# Side-chain swaps in a nanobody against a transcriptional regulator

The target is a transcriptional regulator, or possibly one domain of it: MEKQEIKDLLEIIDQQVSSSILGGMHEKYDELEQLGYIEIHKGAVQHSASLTAAGLAHLEELRHHSV

The starting binder is a nanobody, numbered sequentially along its chain: QVQLVESGGGLVQAGGSLRLSCAASGRTPRILLVGWFRQAPGKEREIVGAILWATGASYYADSVRGRVTISRDYAQNTVYLQMNSLKPEDTAVYYCAAIVPRRTRGSGGEIRFDYWGQGTQVTVSS

Modelled complex:
């Protein structure tokens, strides 16, 4: 997964805290979980996601390189 | 703020193709993601697919996978939904919606889109 895709997905997850995962995006969220950047929360109907401490730190790093 | 306008809807025969457009206008904040949704009469609104604006990476619901393609024209601030092999069950009002950077965070629940278009009708006859 490229840096810009990671940045944009982490931005969405950061501002949508524990919001449901959009259909079709589950594979990319699994990759972010394997990288240690997000935690996936299993729900009865839909899964949701939130940033880990490592994910937030990585997002902040990516934000600085974008300036 | 951002205004989103869908176009390209209409009547098409089963097996046909249609391309919908979603033009963004107004003051253009950085768009993170554009989603395409549809709502058939008496049904809940459902995701069709989405595209990350910066990279063009796209994602599709299982119900349409292999039949639709989402793309964007960065210069014209426009997102497209190409639909092929259309079926009568694809009949719905189609909406585009956008997520932009926010200063405030939402709480849990369904993902929220900041801006929505008015929708365009797609009717697939057999």
């Amino acid at each position: 997964m490229e840096k810009q895709e990671i940045k944009d997905l982490l931005e969405i997850i950061d501002q949508q805290v524990s919001s449901s995962i959009l259909g079709g995006m589950h594979e990319k969220y699994d990759e972010l979980e394997q990288l240690g950047y997000i935690e996936i929360h299993k729900g009865a109907v839909q899964h949701s996601a939130s940033l880990t401490a490592a994910g937030l730190a990585h997002l902040e790093e990516l934000r600085h390189h974008s300036v | 703020q951002v205004q989103l306008v869908e176009s390209g809807g209409g009547l098409v025969q089963a097996g046909g193709s249609l391309r919908l457009s979603c033009a963004a206008s107004g003051r253009t904040p950085r768009i993170l993601l554009v989603g395409w949704f549809r709502q058939a009469p008496g049904k809940e609104r459902e995701i069709v697919g989405a595209i990350l604006w910066a990279t063009g990476a796209s994602y599709y619901a299982d119900s349409v996978r292999g039949r639709v393609t989402i793309s964007r024209d960065y210069a014209q601030n426009t997102v497209y939904l190409q639909m092929n092999s259309l079926k009568p069950e694809d009949t719905a009002v189609y909406y585009c919606a956008a997520i932009v950077p926010r200063r405030t965070r939402g709480s849990g629940g369904e993902i929220r889109f900041d801006y929505w278009g008015q929708g365009t009708q797609v009717t697939v006859s057999s």

All structures and binding effects here are computed predictions, so experiments might show something different.

## A57K

Binder residue A57, in CDR2, only grazes the target's E5. With A57K installed, the nanobody is predicted to be an inferior binder. The lysine rests against E5 but also brings its positive charge near the target's K28, and that repulsion probably outweighs the added contact. The starting design remains the parent.

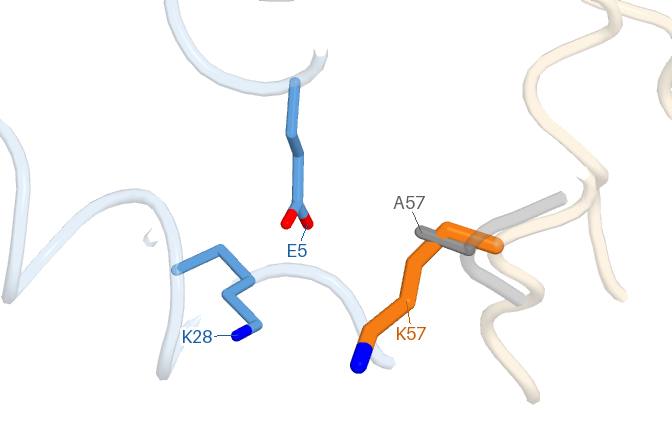
A57K beside target E5 and K28, with the old side chain in gray, the new one in orange and target residues in blue. Only one of the repeated predictions is pictured each time, with dashes for its possible hydrogen bonds; the text counts only contacts that most of the models share.

## T55A

T55, also in the binder's CDR2, lies against Q4 on a target helix. Variant T55A shows a gain in computed affinity. Alanine keeps the Q4 contact, touches target E5 and forms a backbone hydrogen bond to target D8. Removing the branched side chain may let the loop settle closer to the helix. This variant becomes the parent.

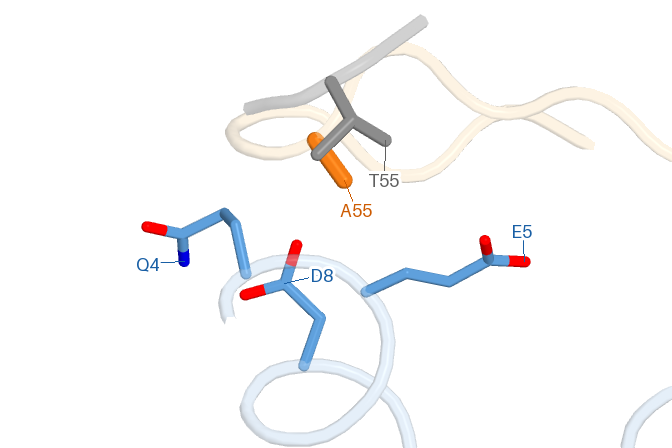
T55A with target Q4, E5 and D8.

## V100I

In CDR3, binder V100 hydrogen-bonds through its backbone to target Q15. For V100I, the predicted outcome is essentially no change in affinity. Isoleucine keeps that bond and adds no contact, so its extra carbon seems to have nothing to engage. The parent keeps valine.

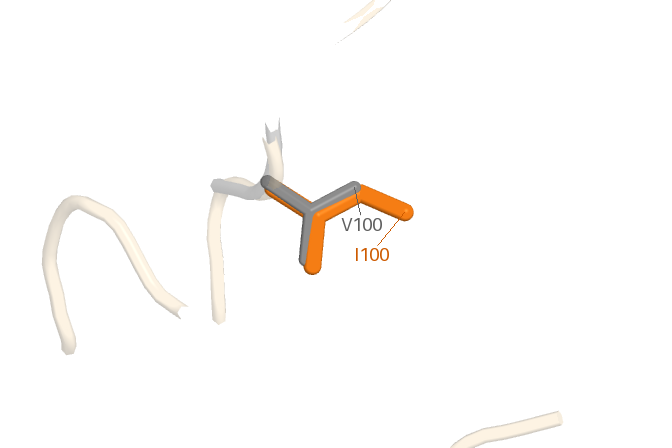
V100I, with no target residue near enough to be drawn.

## L52I

Binder L52, in CDR2, nestles against E5, D8 and L9 of the target helix. Owing to L52I, the modelled complex weakens sharply. Isoleucine holds D8 and L9 but loses E5, and a new contact between binder L33 and target L22 does not compensate. Because the two side chains are isomers, shape is the likely cause: branching next to the backbone appears to fit this surface poorly. Leucine stays.

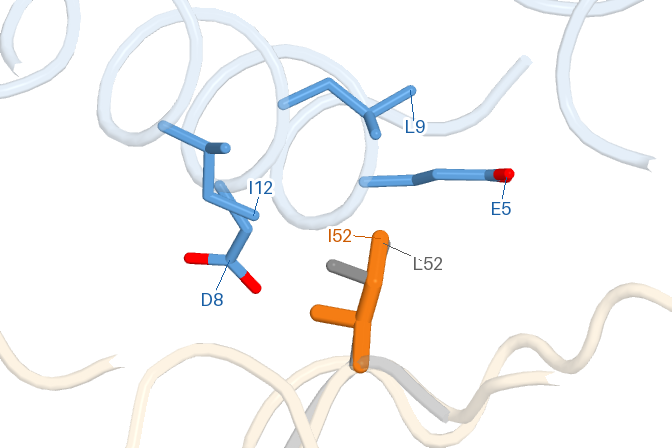
L52I among target E5, D8, L9 and I12.

## R102T/G106N/G108S

These swaps all fall in the binder's CDR3. R102 touches target Q15 and bonds to it through the backbone, while G106 and G108 pair with the backbones of target Q15 and V17, respectively. Introduced together, the swaps leave the predicted affinity about the same.

T102 keeps the arginine's contacts, and N106 pairs with both Q15 and V17. S108 loses its V17 bond and only brushes target S18, and binder I111 loses its backbone bond to target S20. Gains and losses may cancel, and the parent is unchanged.

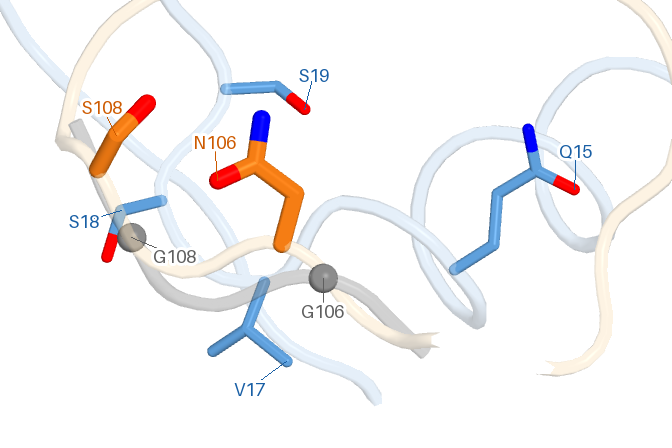
G106N and G108S alongside target Q15, V17, S18 and S19.

## I99F

Binder I99, near the start of CDR3, makes only glancing contact with target I12, Q15 and Q16. With I99F in place, the nanobody is expected to bind less well. The ring presses on I12 and Q15, and new contacts appear farther along the loop, but binder V100 and I111 lose their backbone bonds to target Q15 and S20. The added bulk probably nudges CDR3 out of position, and the swap is dropped.

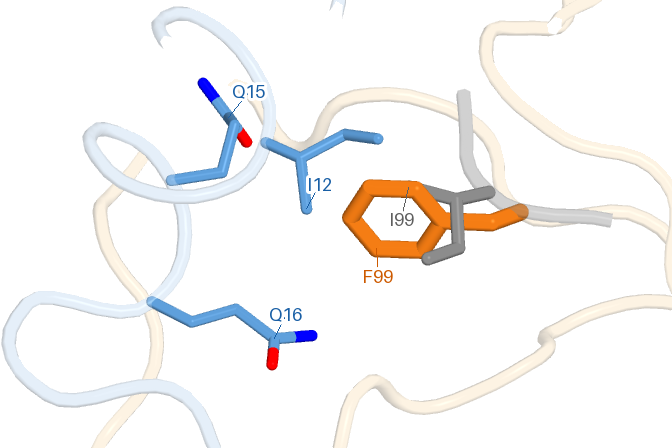
I99F facing target I12, Q15 and Q16.

## R105N

R105 in the binder's CDR3 forms a salt bridge with target D14, hydrogen-bonds to its backbone and lies along Q15 and V17. Modelled against the target, variant R105N loses affinity. The short, neutral asparagine finds no lasting contact, and the hold of binder G109 and I111 on target S20 and L22 loosens. This suggests that arginine's reach and charge help anchor the loop. The parent keeps R105.

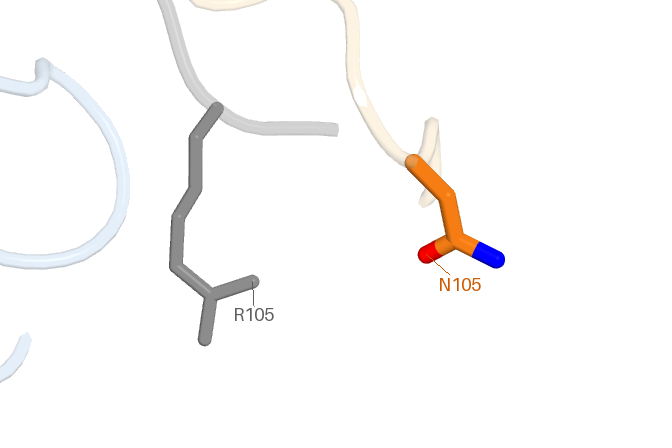
R105N, with the parent laid onto the variant's pose and no target residue close enough to be drawn.

## Y59L

Binder Y59, in CDR2, hydrogen-bonds to target E5 and leans on M25 and K28. The prediction for Y59L is a large loss of affinity. Leucine still reaches M25 and K28 but has no hydroxyl to offer E5. Binder A57 also slips off E5, and I111 loses its bond to target S20. Hydrophobic contact alone seems insufficient here, and tyrosine stays.

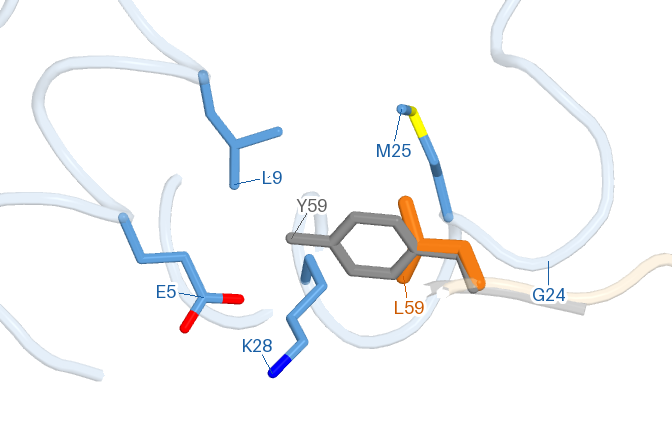
Y59L surrounded by target E5, L9, G24, M25 and K28.

## R105G/I111L/F113I

In the parent's CDR3, R105 pairs with target D14, I111 contacts target Q16, S20 and L22, and F113 also rests on L22. With these three swaps, the computed complex becomes much weaker. G105 merely skims target V17, L111 retains only L22, and I113 has no stable partner. Losing the salt bridge along with hydrophobic contact is a plausible cause, though this variant cannot apportion the blame. None of the swaps is kept.

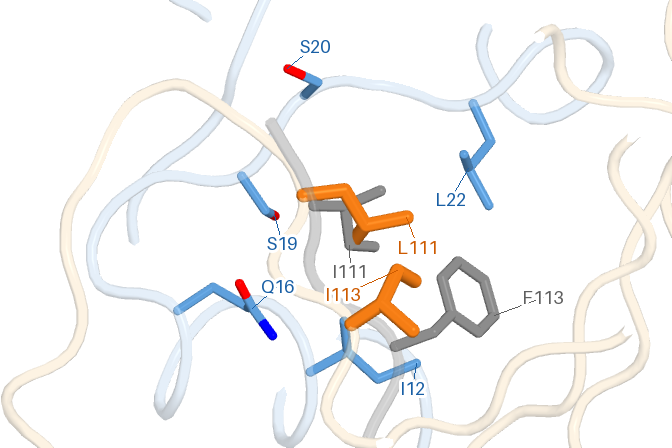
I111L and F113I near target I12, Q16, S19, S20 and L22.

## L33W/L52N/R102K

This variant alters all three binder loops. L33 in CDR1 touches target I12, L52 in CDR2 sits on E5, D8 and L9, and R102 in CDR3 engages Q15. Introduced into the binder, the swaps severely compromise predicted affinity.

No reliable binding pose emerges, so contacts cannot explain the result. A bulky tryptophan or a polar asparagine could disturb the fit of the leucines they replace, but that is conjecture. The parent stands.

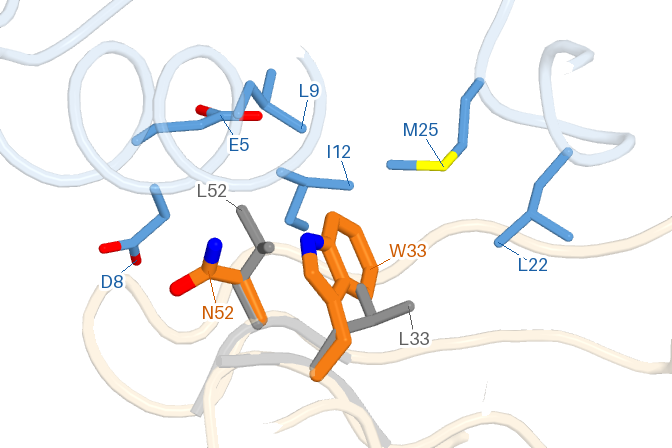
L33W and L52N, with the variant laid onto the parent's pose, near target E5, D8, L9, I12, L22 and M25.

## G106Y

Binder G106, in CDR3, pairs with the backbone of target Q15 and has no side chain to contribute. With G106Y installed, the nanobody is predicted to be a superior binder. Y106 pairs with the backbones of both Q15 and V17 and lies against Q16 on the target strand. Binder framework residue I47 also gains contact with target G23.

Asparagine made the same backbone bonds in a combination that brought no gain, so the ring's contact with Q16 may be what helps. G106Y joins T55A in the parent.

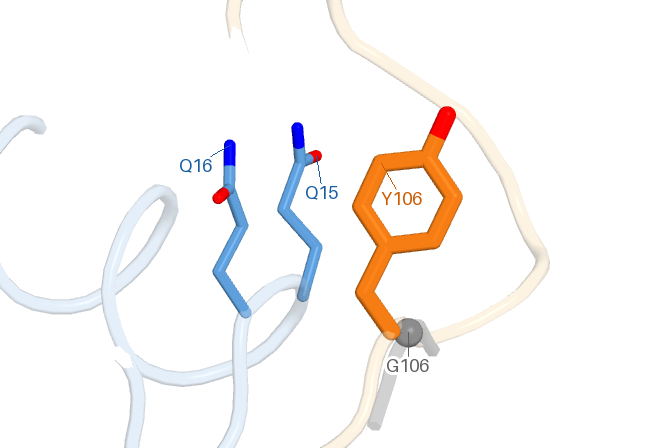
G106Y against target Q15 and Q16.

## L32N/P101L/G108S

Binder L32, in CDR1, touches target E11 and I12. In CDR3, P101 just reaches target Q15, and G108 pairs with the backbone of V17. Assessed against the target, variant L32N/P101L/G108S gains predicted affinity.

N32 keeps I12 and hydrogen-bonds to the backbone of target D8, while L101 takes over the E11 contact. S108 trades its backbone bond for light contact with the strand. Binder R103 gains a salt bridge to E11 and a backbone bond to Q15, although it nears the target's positive K7. Binder R105 gives up Q15 and its bond to the D14 backbone.

Replacing proline may free the loop to bring R103 into play, but no single swap can be credited. All three pass into the parent.

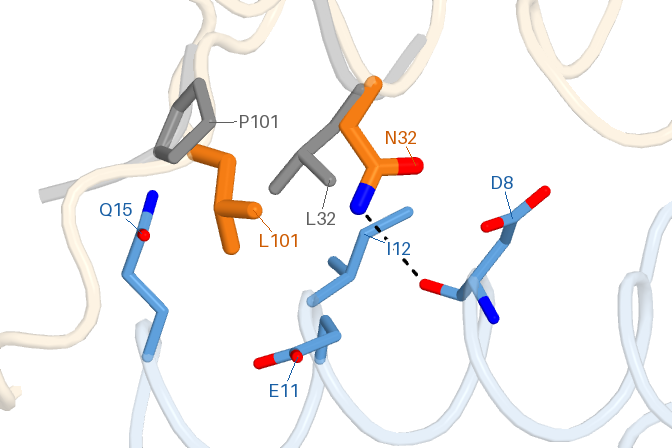
L32N and P101L with target D8, E11, I12 and Q15.

## R105H

In this parent, R105 lies against target D14 and V17 and still forms the D14 salt bridge. For R105H, the predicted outcome is a large drop in affinity. Histidine touches D14 and Q15 and bonds to the D14 backbone, but the salt bridge disappears. So do the bonds from binder R103 to target Q15 and from binder Y106 to target Q16. Histidine is mostly uncharged at neutral pH, so, as with asparagine, the site appears to miss a long, positive side chain. Arginine stays.

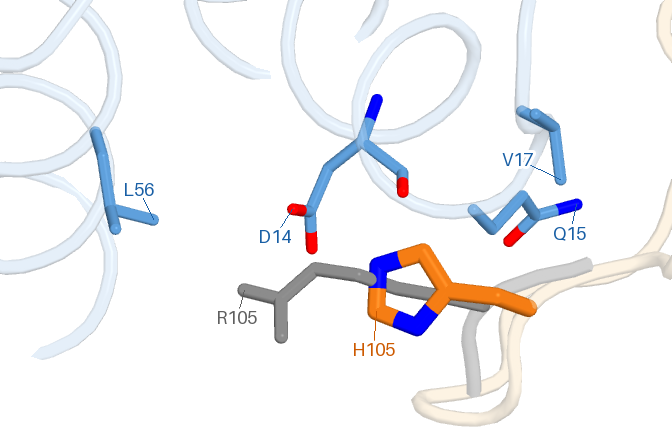
R105H near target D14, Q15, V17 and L56.

## A54K/R103G/Y106P

Binder A54, in CDR2, touches target Q4. In CDR3, R103 engages target E11, Q15 and R63, and Y106 grips Q15 through V17. Owing to A54K/R103G/Y106P, the modelled complex weakens greatly.

K54 keeps Q4 but approaches the like charge of target K7, and G103 makes no lasting contact. P106, which lacks a backbone NH, touches Q15 without pairing with the strand, and binder G109 loses its bond to target S20. Any of these changes could contribute, and the variant is set aside.

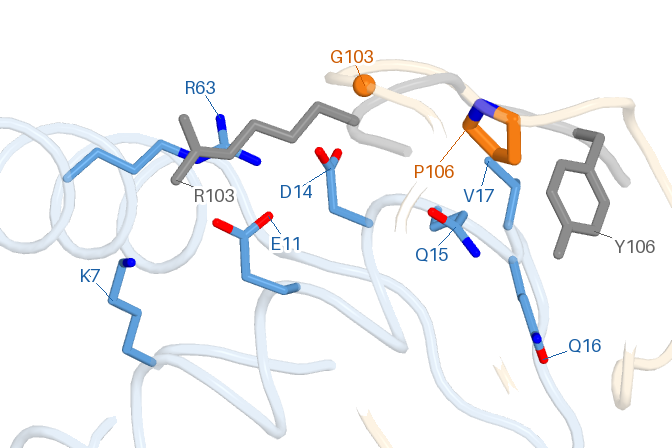
Y106P and R103G with target K7, E11, D14, Q15, Q16, V17 and R63.

## F113I

Binder F113, late in CDR3, rests its ring on target L22. Introduced alone, F113I gives a much lower computed affinity. Isoleucine fails to hold the target, and binder I47 loses L22 and G23 as well. A regained contact between binder R102 and target Q15 does not make up for this. The ring probably organizes a small hydrophobic cluster around L22, which may also explain part of the R105G/I111L/F113I result. Phenylalanine is retained.

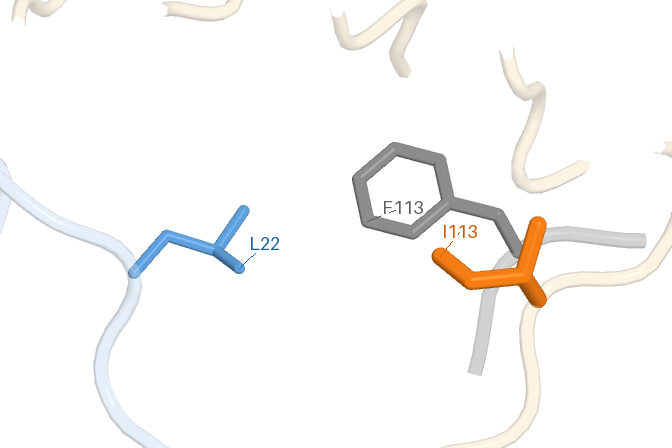
F113I next to target L22.

## A55T/I99S/G109N

Binder A55, in CDR2, contacts target Q4, E5 and D8. In CDR3, I99 skims target I12, Q15 and Q16, and G109 pairs with the backbone of S20. With A55T/I99S/G109N installed, the nanobody is expected to be a far poorer binder. Its pose is too uncertain for contacts to explain why. A55T reverses an earlier gain and may contribute, but the three effects cannot be separated. The parent is kept.

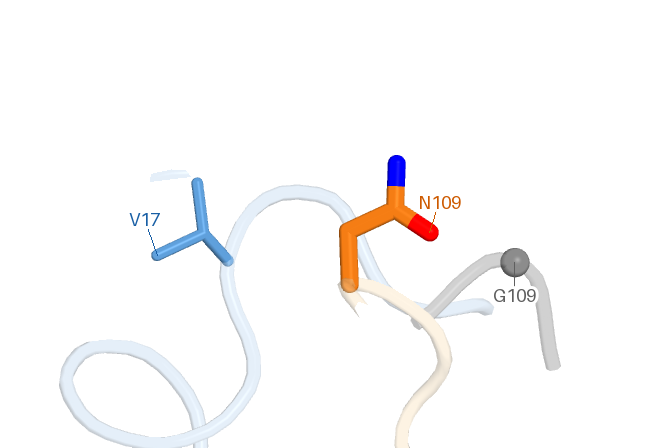
G109N near target V17, with the variant laid onto the parent's pose.

## The resulting design and what the target favors

The best design carries L32N/T55A/P101L/G106Y/G108S. It has a confidently modelled interface and is predicted to bind far better than the starting nanobody.

Its sequence is: QVQLVESGGGLVQAGGSLRLSCAASGRTPRINLVGWFRQAPGKEREIVGAILWAAGASYYADSVRGRVTISRDYAQNTVYLQMNSLKPEDTAVYYCAAIVLRRTRYSSGEIRFDYWGQGTQVTVSS

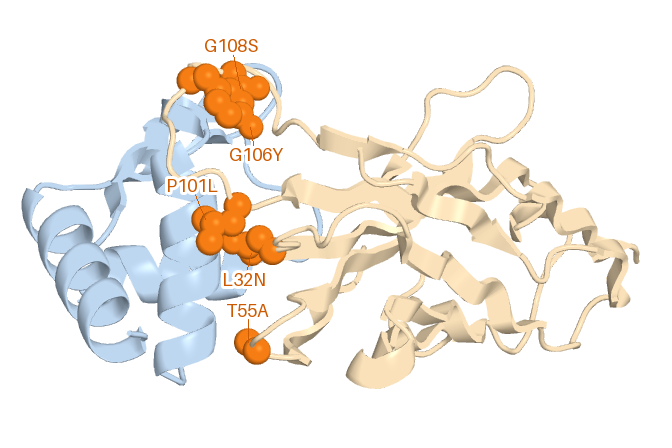
The whole complex, with the target in pale blue, the binder in pale orange and side chains that differ from the start as orange spheres.

Along the target helix from Q4 to I12, the predictions favor a closely fitting binder CDR2, with leucine at 52, a small alanine at 55 and tyrosine at 59 to bond with E5. In CDR3 they favor arginine at 105 for target D14, tyrosine at 106 to pair with the strand and cover Q16, and phenylalanine at 113 against L22. Binder N32, L101 and S108 are supported only as a set, which comes with a salt bridge from R103 to target E11.

The predictions argue against lysine at binder position 57, close to target K28, as well as isoleucine at 52 or 113, aromatic bulk at 99 and shorter, neutral residues at 105. Overall, they favor adding contact in ways that preserve these anchors and most of CDR3's backbone bonding along target Q15 to S20.